Engineer: The binder covers a patch of an SRPBCC family protein where strands and their loops meet an arginine-rich helix.
The target sequence is MPTLSVTTVIDRPAPHVWAVLRDFRDPSAWYPMALAADGTGSPPDPAQAGIRRVVAPGGALLRERLVEHDDTGCRYTYEVLDLERQPCGLQLTGPCLATVRVESIIGGTMARVVWSVRYDYAEDGADAARDQVRRLERDMFRPALRELRRRLSH
The starting 88-residue minibinder is MSETEKDIEEILEDIYENPYEDVYDEVIAIAKRAEGKGLSKEALEILLKMGKVADAYVESEENTEEAEKEYKKKFDPLLKEFLKEIEK

Structure prediction before any mutation:
């Protein structure tokens, strides 16, 4: 299964950055234009504990289920649900697993954030999936990490 | 290599493969934090040059294979020079 990996460096110690990222259910601190993802007054679905909702580029509403959470390792992994129901030209199929992790670097003075996604694609869809992933990198992952860096570096 | 030097090498590999907006600002911050952590002044100067090369490519907004190839042709010798400098 191919992997997309997007990184940024933040001029803050890793624990400071992790404190912002560790709440899987509230990505509003760093996910631009994800206003639906901040849960504005809608109660969480109690039967789906550990599920968040985000809006992807193109307006698709994605459900994401927390799979693993490791405060000591400063990382969590989630699964993107319902990919096959998305009308926005997504070429990806399940399973789609994403990890957000924070690494301590430069003697503990800075942090490296790594957002990675393992994905799959439909039969004969490798090139289309690769193109879609490049668009997601440009339009979703990079802008989100840039916003995180801008908010934390000042 | 020290841990700081390994961290910087990993960051440079990320930049080489996928340079991004504000890459030079990040490289400046890295250079400032790395002062006094075992890198020579020469190594830090090469690091800043690499940041400028990556930034220029990103700011050009040229997304062709030719532009990427030209960027990597400029970046690759600096990376080799940096690695040679930190191994002294």
């Amino acid at each position: 299964m191919p992997t997309l990996s997007v990184t940024t460096v933040i001029d803050r110690p890793a624990p400071h950055v992790w404190a912002v990222l560790r709440d899987f259910r509230d990505p509003s601190a760093w996910y631009p234009m994800a206003l639906a993802a901040d849960g504005t007054g809608s109660p969480p679905d109690p039967a789906q504990a550990g599920i968040r909702r985000v809006v992807a580029p193109g307006g698709a509403l994605l459900r994401e289920r927390l799979v693993e959470h490791d405060d000591t390792g400063c990382r969590y992994t989630y699964e993107v649900l319902d990919l096959e129901r998305q009308p926005c030209g997504l070429q990806l199929t399940g399973p789609c697993l994403a990890t957000v992790r924070v690494e301590s670097i430069i003697g503990g003075t800075m942090a490296r954030v790594v957002w990675s996604v393992r994905y799959d694609y439909a039969e004969d869809g490798a090139d289309a999936a690769r193109d879609q992933v490049r668009r997601l990198e440009r339009d979703m992952f990079r802008p989100a990490l840039r916003e995180l860096r801008r908010r934390l570096s000042h | 290599m020290s841990e700081t030097e390994k961290d910087i090498e990993e960051i440079l590999e990320d930049i080489y493969e996928n340079p991004y907006e504000d890459v030079y600002d990040e490289v400046i911050a890295i250079a400032k934090r790395a002062e006094g952590k075992g890198l020579s002044k020469e190594a830090l100067e090469i690091l800043l040059k690499m940041g400028k090369v990556a930034d220029a490519y990103v700011e050009s907004e040229e997304n062709t294979e030719e532009a990427e190839k030209e960027y990597k042709k400029k970046f690759d010798p600096l990376l080799k020079e940096f690695l040679k400098e930190i191994e002294k």

Analyst: All the structures and binding effects here come from a model, and none from an assay.

Engineer: The opening round changes the binder's glutamate 10 to arginine, glutamate 21 to lysine and glutamate 26 to valine. They form salt bridges with the target's Arg112, Arg146 and Arg149, respectively. What happens?

Analyst: Computed binding goes down sharply, and no reliable pose emerges. Removing three acids and adding two positive charges opposite arginines probably turns attraction into repulsion.

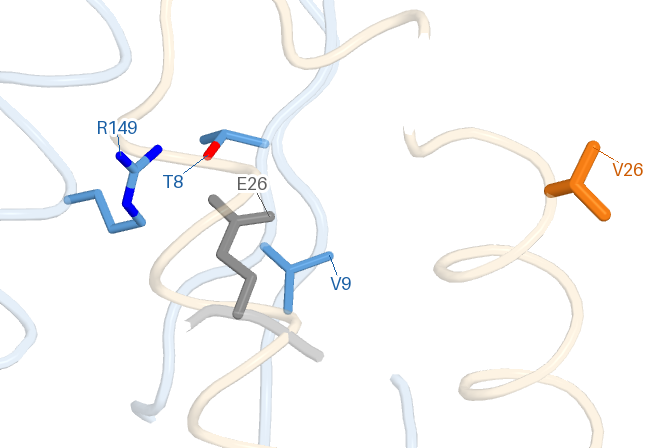
Glutamate 26 to valine, overlaid on the earlier pose by target Thr8, Val9 and Arg149, with old side chain gray, new orange and target blue. Here and below, any dashes link polar atoms that lie close in one sampled model; some don't hold up in repeat predictions, and the text doesn't count them.

Engineer: Next come aspartate 7 to threonine and asparagine 18 to aspartate. Asp7, in helix 1, touches target Ile105 and hydrogen-bonds to Ile106's backbone; loop residue Asn18 has a backbone hydrogen bond with target Arg142.

Analyst: The predicted effect is strongly negative, leaving the placement uncertain. Threonine may miss the backbone bond, or the new aspartate may repel the target's nearby Glu137.

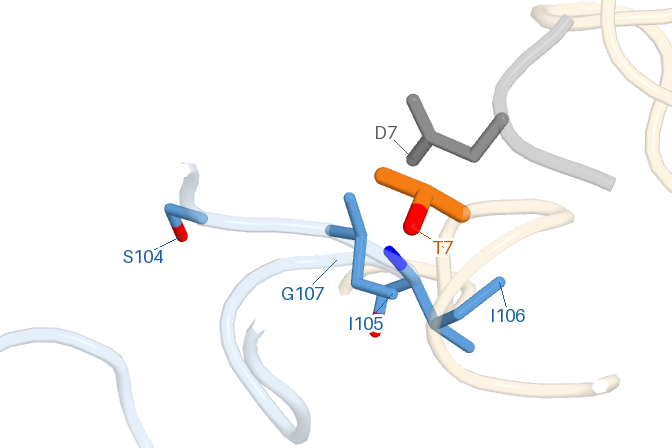
Aspartate 7 to threonine, overlaid on the earlier pose beside target Ile105 and Ile106.

Engineer: What about glutamate 3 to glutamine and lysine 6 to arginine, in helix 1? Neither has a lasting target contact.

Analyst: This pair comes out ahead in the prediction and becomes the running best. Both positions stay off the interface, but binder Asn18 gains a hydrogen bond to target Glu137, and binder Ala29 meets target Asp11. Any benefit seems indirect.

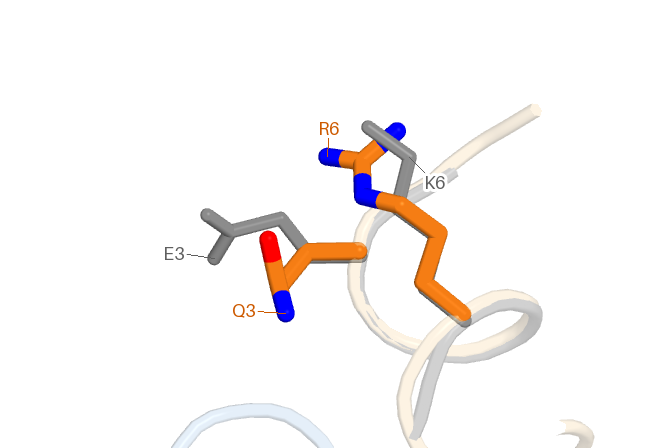
Glutamate 3 to glutamine and lysine 6 to arginine, with no target residue close enough to draw.

Engineer: Now take isoleucine 8 to leucine and asparagine 18 to arginine. Ile8 rests on target Ile106, while Asn18 bonds to Glu137 and Arg142.

Analyst: The modelled interface deteriorates badly. Leu8 still reaches Ile106, but Arg18 loses both bonds and only grazes the target, and several contacts elsewhere disappear. A long, positive side chain probably fits poorly beside Arg142.

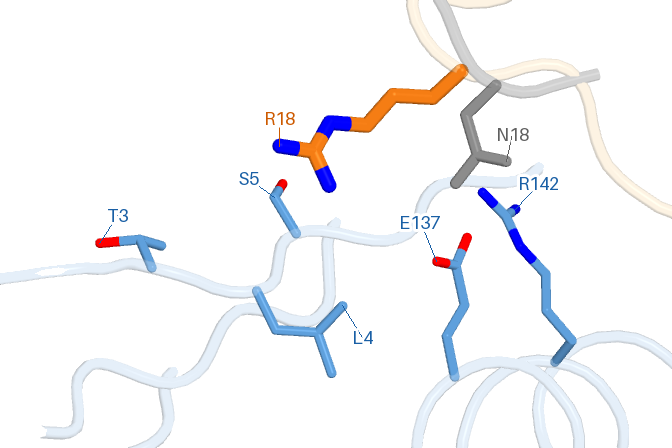
Asparagine 18 to arginine, near target Leu4, Ser5, Glu137 and Arg142.

Engineer: And glutamate 10 to threonine, asparagine 18 to serine and isoleucine 30 to valine? Glu10 pairs with target Arg112 but lies near Glu103. Asn18 holds Glu137 and Arg142, and Ile30, in helix 2, covers target Val9 and Met110.

Analyst: Computed binding goes up, and all three join the running best. Thr10 lies against Arg112, Ser18 keeps the old bonds and adds another to Arg142, and Val30 retains only Met110. Relieving the repulsion from Glu103 may help, as may serine's compact hydroxyl, but the credit can't be divided.

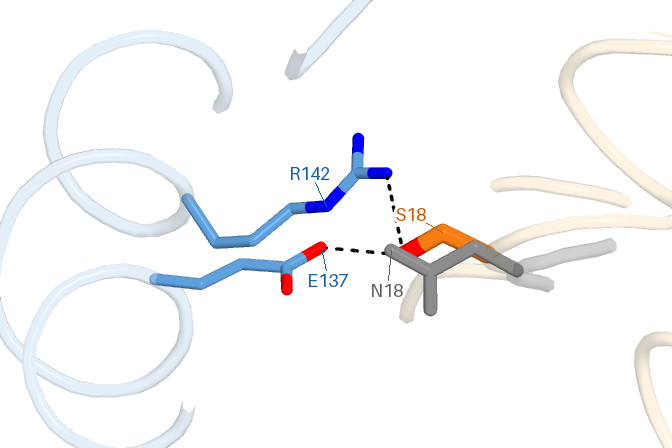
Asparagine 18 to serine, with target Glu137 and Arg142.

Engineer: Consider aspartate 14 to glutamine, tyrosine 20 to lysine and glutamate 26 to serine. Asp14 engages target Thr7 and Arg112, Tyr20 leans on Arg142, and Glu26 bonds to Thr8, Val9's backbone and Arg149.

Analyst: These are expected to reduce affinity greatly, and the model finds no convincing arrangement. Two salt bridges are removed and a lysine replaces the ring against Arg142, so charge mismatch is a plausible cause.

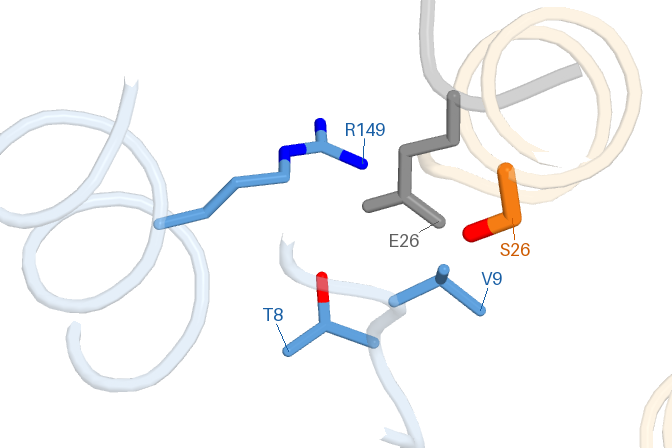
Glutamate 26 to serine, with target Thr8, Val9 and Arg149.

Engineer: How about glutamate 26 to alanine, at that same site, with arginine 33 to asparagine? Arg33, in helix 2, forms a salt bridge with target Asp11 and touches Thr109 and Met110.

Analyst: Computed binding is about level, so the running best stays. Ala26 only brushes Val9 and Arg149, while Asn33 hydrogen-bonds to Asp11 and Thr109 and keeps Met110. Binder Tyr20 shifts from Arg142 to target Thr7 and Thr8. Glu26 is apparently dispensable here, perhaps because the new contacts compensate.

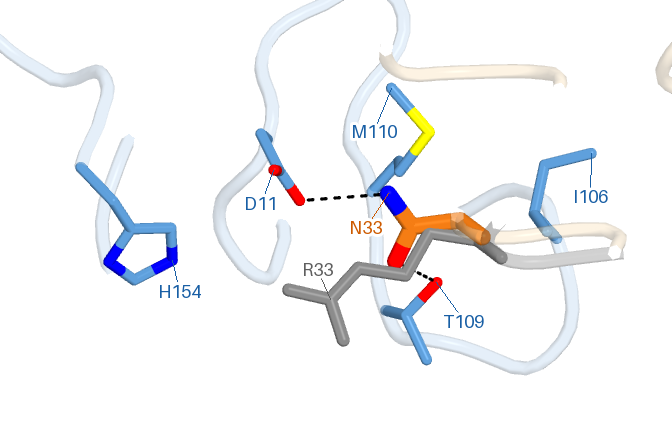
Arginine 33 to asparagine, with target Asp11, Thr109 and Met110.

Engineer: The next round has aspartate 25 to glutamate and arginine 33 to isoleucine. Asp25, in helix 2, hardly reaches target Arg149; Arg33 pairs with Asp11.

Analyst: That comes out far behind in the prediction. Glu25 makes no lasting contact, Ile33 settles against target Ile106 and Met110, and binder Ile8 loses Ile106. Unlike arginine or asparagine, isoleucine offers Asp11 no polar partner, which may explain part of the drop.

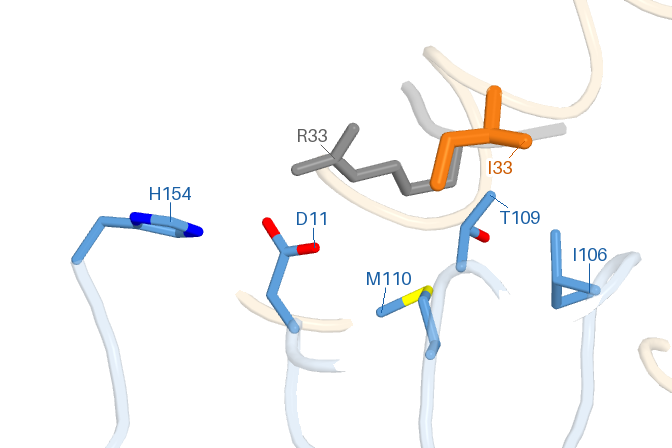
Arginine 33 to isoleucine, with target Asp11, Ile106 and Met110.

Engineer: What of aspartate 7 to proline, serine 18 to glycine and aspartate 22 to leucine? Asp7 holds target Ile106's backbone, Ser18 bonds to Glu137 and Arg142, and loop residue Asp22 now bridges Arg146 and Arg149.

Analyst: Predicted binding goes down steeply, with no dependable pose. Proline could distort helix 1, glycine lacks the hydroxyl, and leucine cannot form salt bridges. Any of these might be enough.

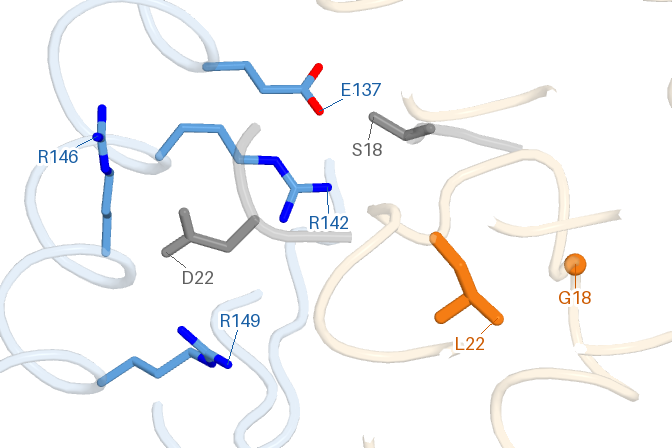
Aspartate 22 to leucine and serine 18 to glycine, overlaid on the earlier pose by target Glu137, Arg142, Arg146 and Arg149.

Engineer: Then there's threonine 4 to valine, isoleucine 11 to leucine and valine 30 to leucine. Thr4 touches target Ile106, Ile11 sits on Val9 and Ile105, and Val30 meets Met110.

Analyst: The predicted effect is negative. Val4 keeps its partner, Leu11 adds target Arg112, and Leu30 trades Met110 for Ile106. The contacts don't clearly explain the decline, though this hydrophobic patch may be sensitive to side-chain shape.

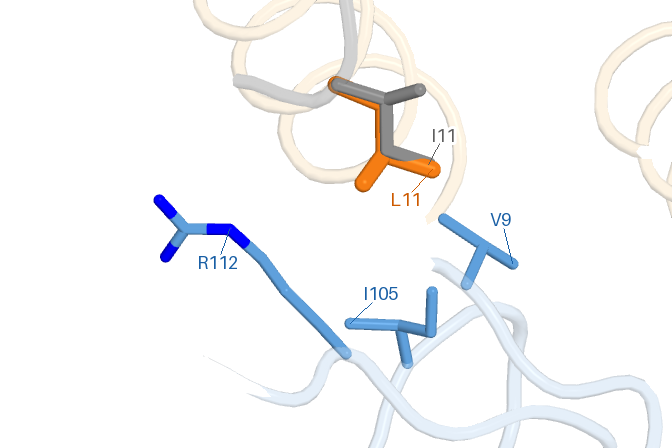
Isoleucine 11 to leucine, with target Val9, Ile105 and Arg112.

Engineer: Suppose we combine aspartate 25 to glutamate, glutamate 26 to methionine and arginine 33 to serine. Asp25 skims target Arg149, Glu26 bonds to Thr8, Val9 and Arg149, and Arg33 pairs with Asp11.

Analyst: The modelled interface deteriorates. Glu25 remains marginal, Met26 lies on Thr8 and Val9 without polar bonds, Ser33 keeps only Met110, and binder Lys37 leaves target Ile106. Both salt bridges go, as with Ala26 and Asn33, but serine seems too short to supply replacement bonds.

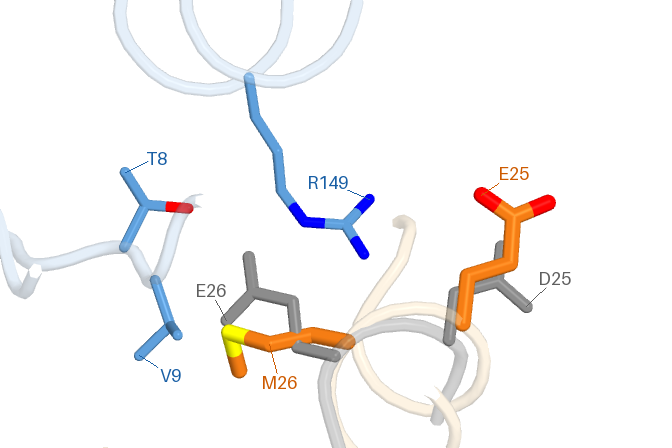
Glutamate 26 to methionine and aspartate 25 to glutamate, with target Thr8, Val9 and Arg149.

Engineer: What about lysine 32 to arginine, arginine 33 to asparagine and isoleucine 86 to valine? Only Arg33 steadily touches the target, at Asp11, Thr109 and Met110.

Analyst: Predicted affinity is essentially unchanged, and nothing is carried forward. Arg32 and Val86 stay off the interface, while Asn33 again bonds to Asp11 and Thr109. That suggests neutral hydrogen bonds can stand in for this salt bridge.

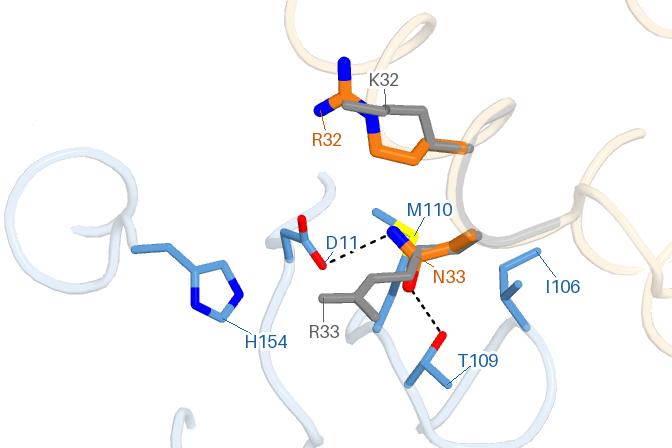
Arginine 33 to asparagine and lysine 32 to arginine, with target Asp11, Thr109 and Met110.

Engineer: Now we have aspartate 14 to leucine and arginine 33 to tryptophan. In helix 1, Asp14 bonds to target Thr7 and Arg112; Arg33 pairs with Asp11.

Analyst: Computed binding goes down a long way, and the pose becomes uncertain. Hydrophobic groups replace a salt bridge on each helix, probably leaving the target's charges unsatisfied.

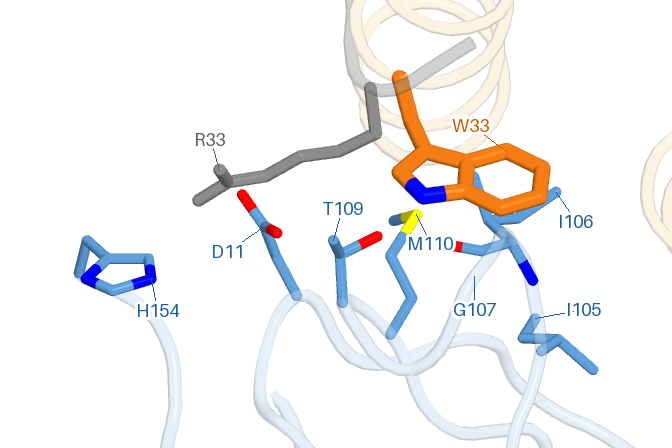
Arginine 33 to tryptophan, overlaid on the earlier pose near target Asp11, Ile106, Thr109 and Met110.

Engineer: And glutamate 21 to lysine with glutamate 26 to arginine? Loop residue Glu21 pairs with target Arg146, and Glu26 with Arg149.

Analyst: A large reduction in affinity is expected, with no trustworthy placement. Both mutations put positive charge opposite the arginine-rich helix, so repulsion is the likely reason.

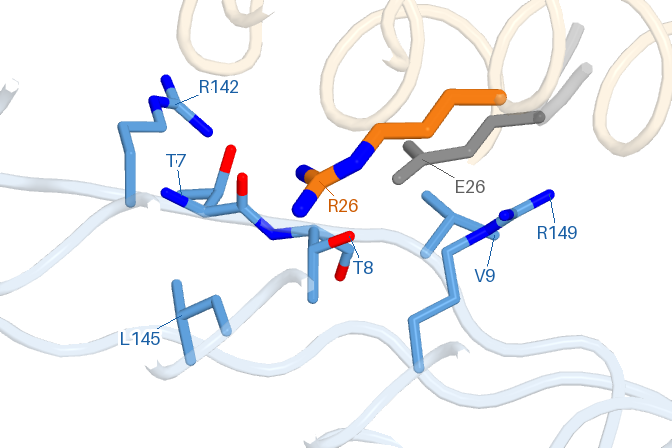
Glutamate 26 to arginine, overlaid on the earlier pose near target Thr8, Val9 and Arg149.

Engineer: How do glutamate 21 to tryptophan, valine 30 to alanine and arginine 33 to glutamine fare? Their current target partners include Arg146, Met110 and Asp11, respectively.

Analyst: They come out well behind in the prediction, without a credible pose. Tryptophan cannot balance Arg146's charge, and alanine offers Met110 less surface. Every variant lacking Glu21 scores poorly, though it never changes alone.

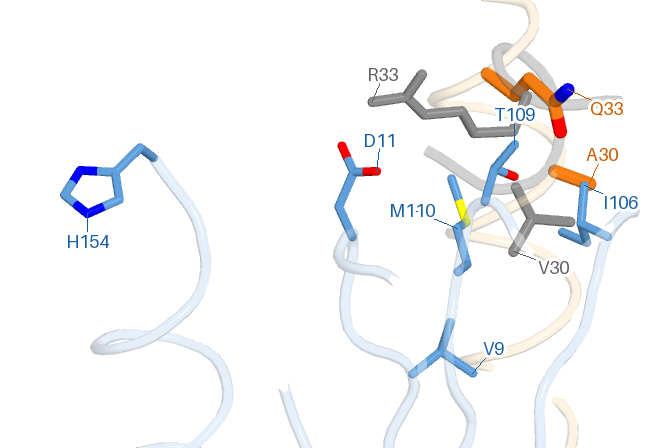
Arginine 33 to glutamine and valine 30 to alanine, with target Val9, Asp11, Thr109 and Met110.

Engineer: Which design is best overall?

Analyst: The one from round five, carrying Gln3, Arg6, Thr10, Ser18 and Val30. It is predicted to bind better than the start, and the model is confident of its interface.
Its sequence is MSQTERDIETILEDIYESPYEDVYDEVIAVAKRAEGKGLSKEALEILLKMGKVADAYVESEENTEEAEKEYKKKFDPLLKEFLKEIEK

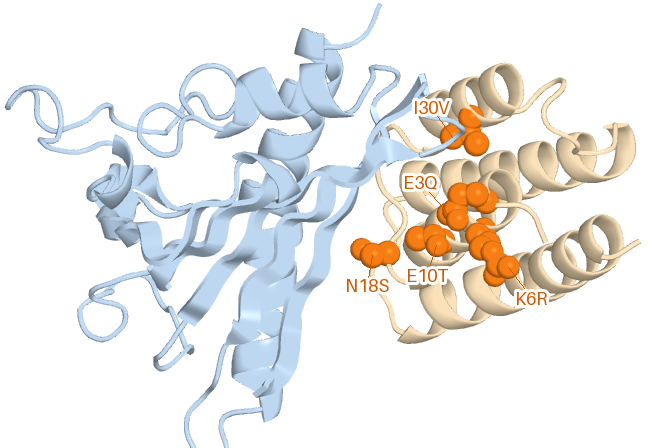
The whole final complex, target pale blue and binder pale orange, with side chains that differ from the start as orange spheres.

Engineer: So what does this target want from a binder?

Analyst: The predictions favor acids facing its arginines: binder Asp14 at Arg112, and Glu21 and Asp22 at Arg146 and Arg149. Glu26 joins them, although alanine is tolerated there alongside Asn33. Position 18 suits a small, neutral hydrogen-bonding residue such as serine between target Glu137 and Arg142, with binder Tyr20 against that arginine. Position 10 accommodates threonine, and position 33 favors arginine or asparagine, which both reach target Asp11.

They also favor keeping binder Thr4, Ile8, Ile11 and Val30 over the target's hydrophobic Val9, Ile105, Ile106 and Met110, with Asp7 bonding to Ile106's backbone. They disfavor positive charge facing the arginine-rich helix and hydrophobic replacements for salt bridges. Since every round combines mutations, these preferences for individual positions remain inferences.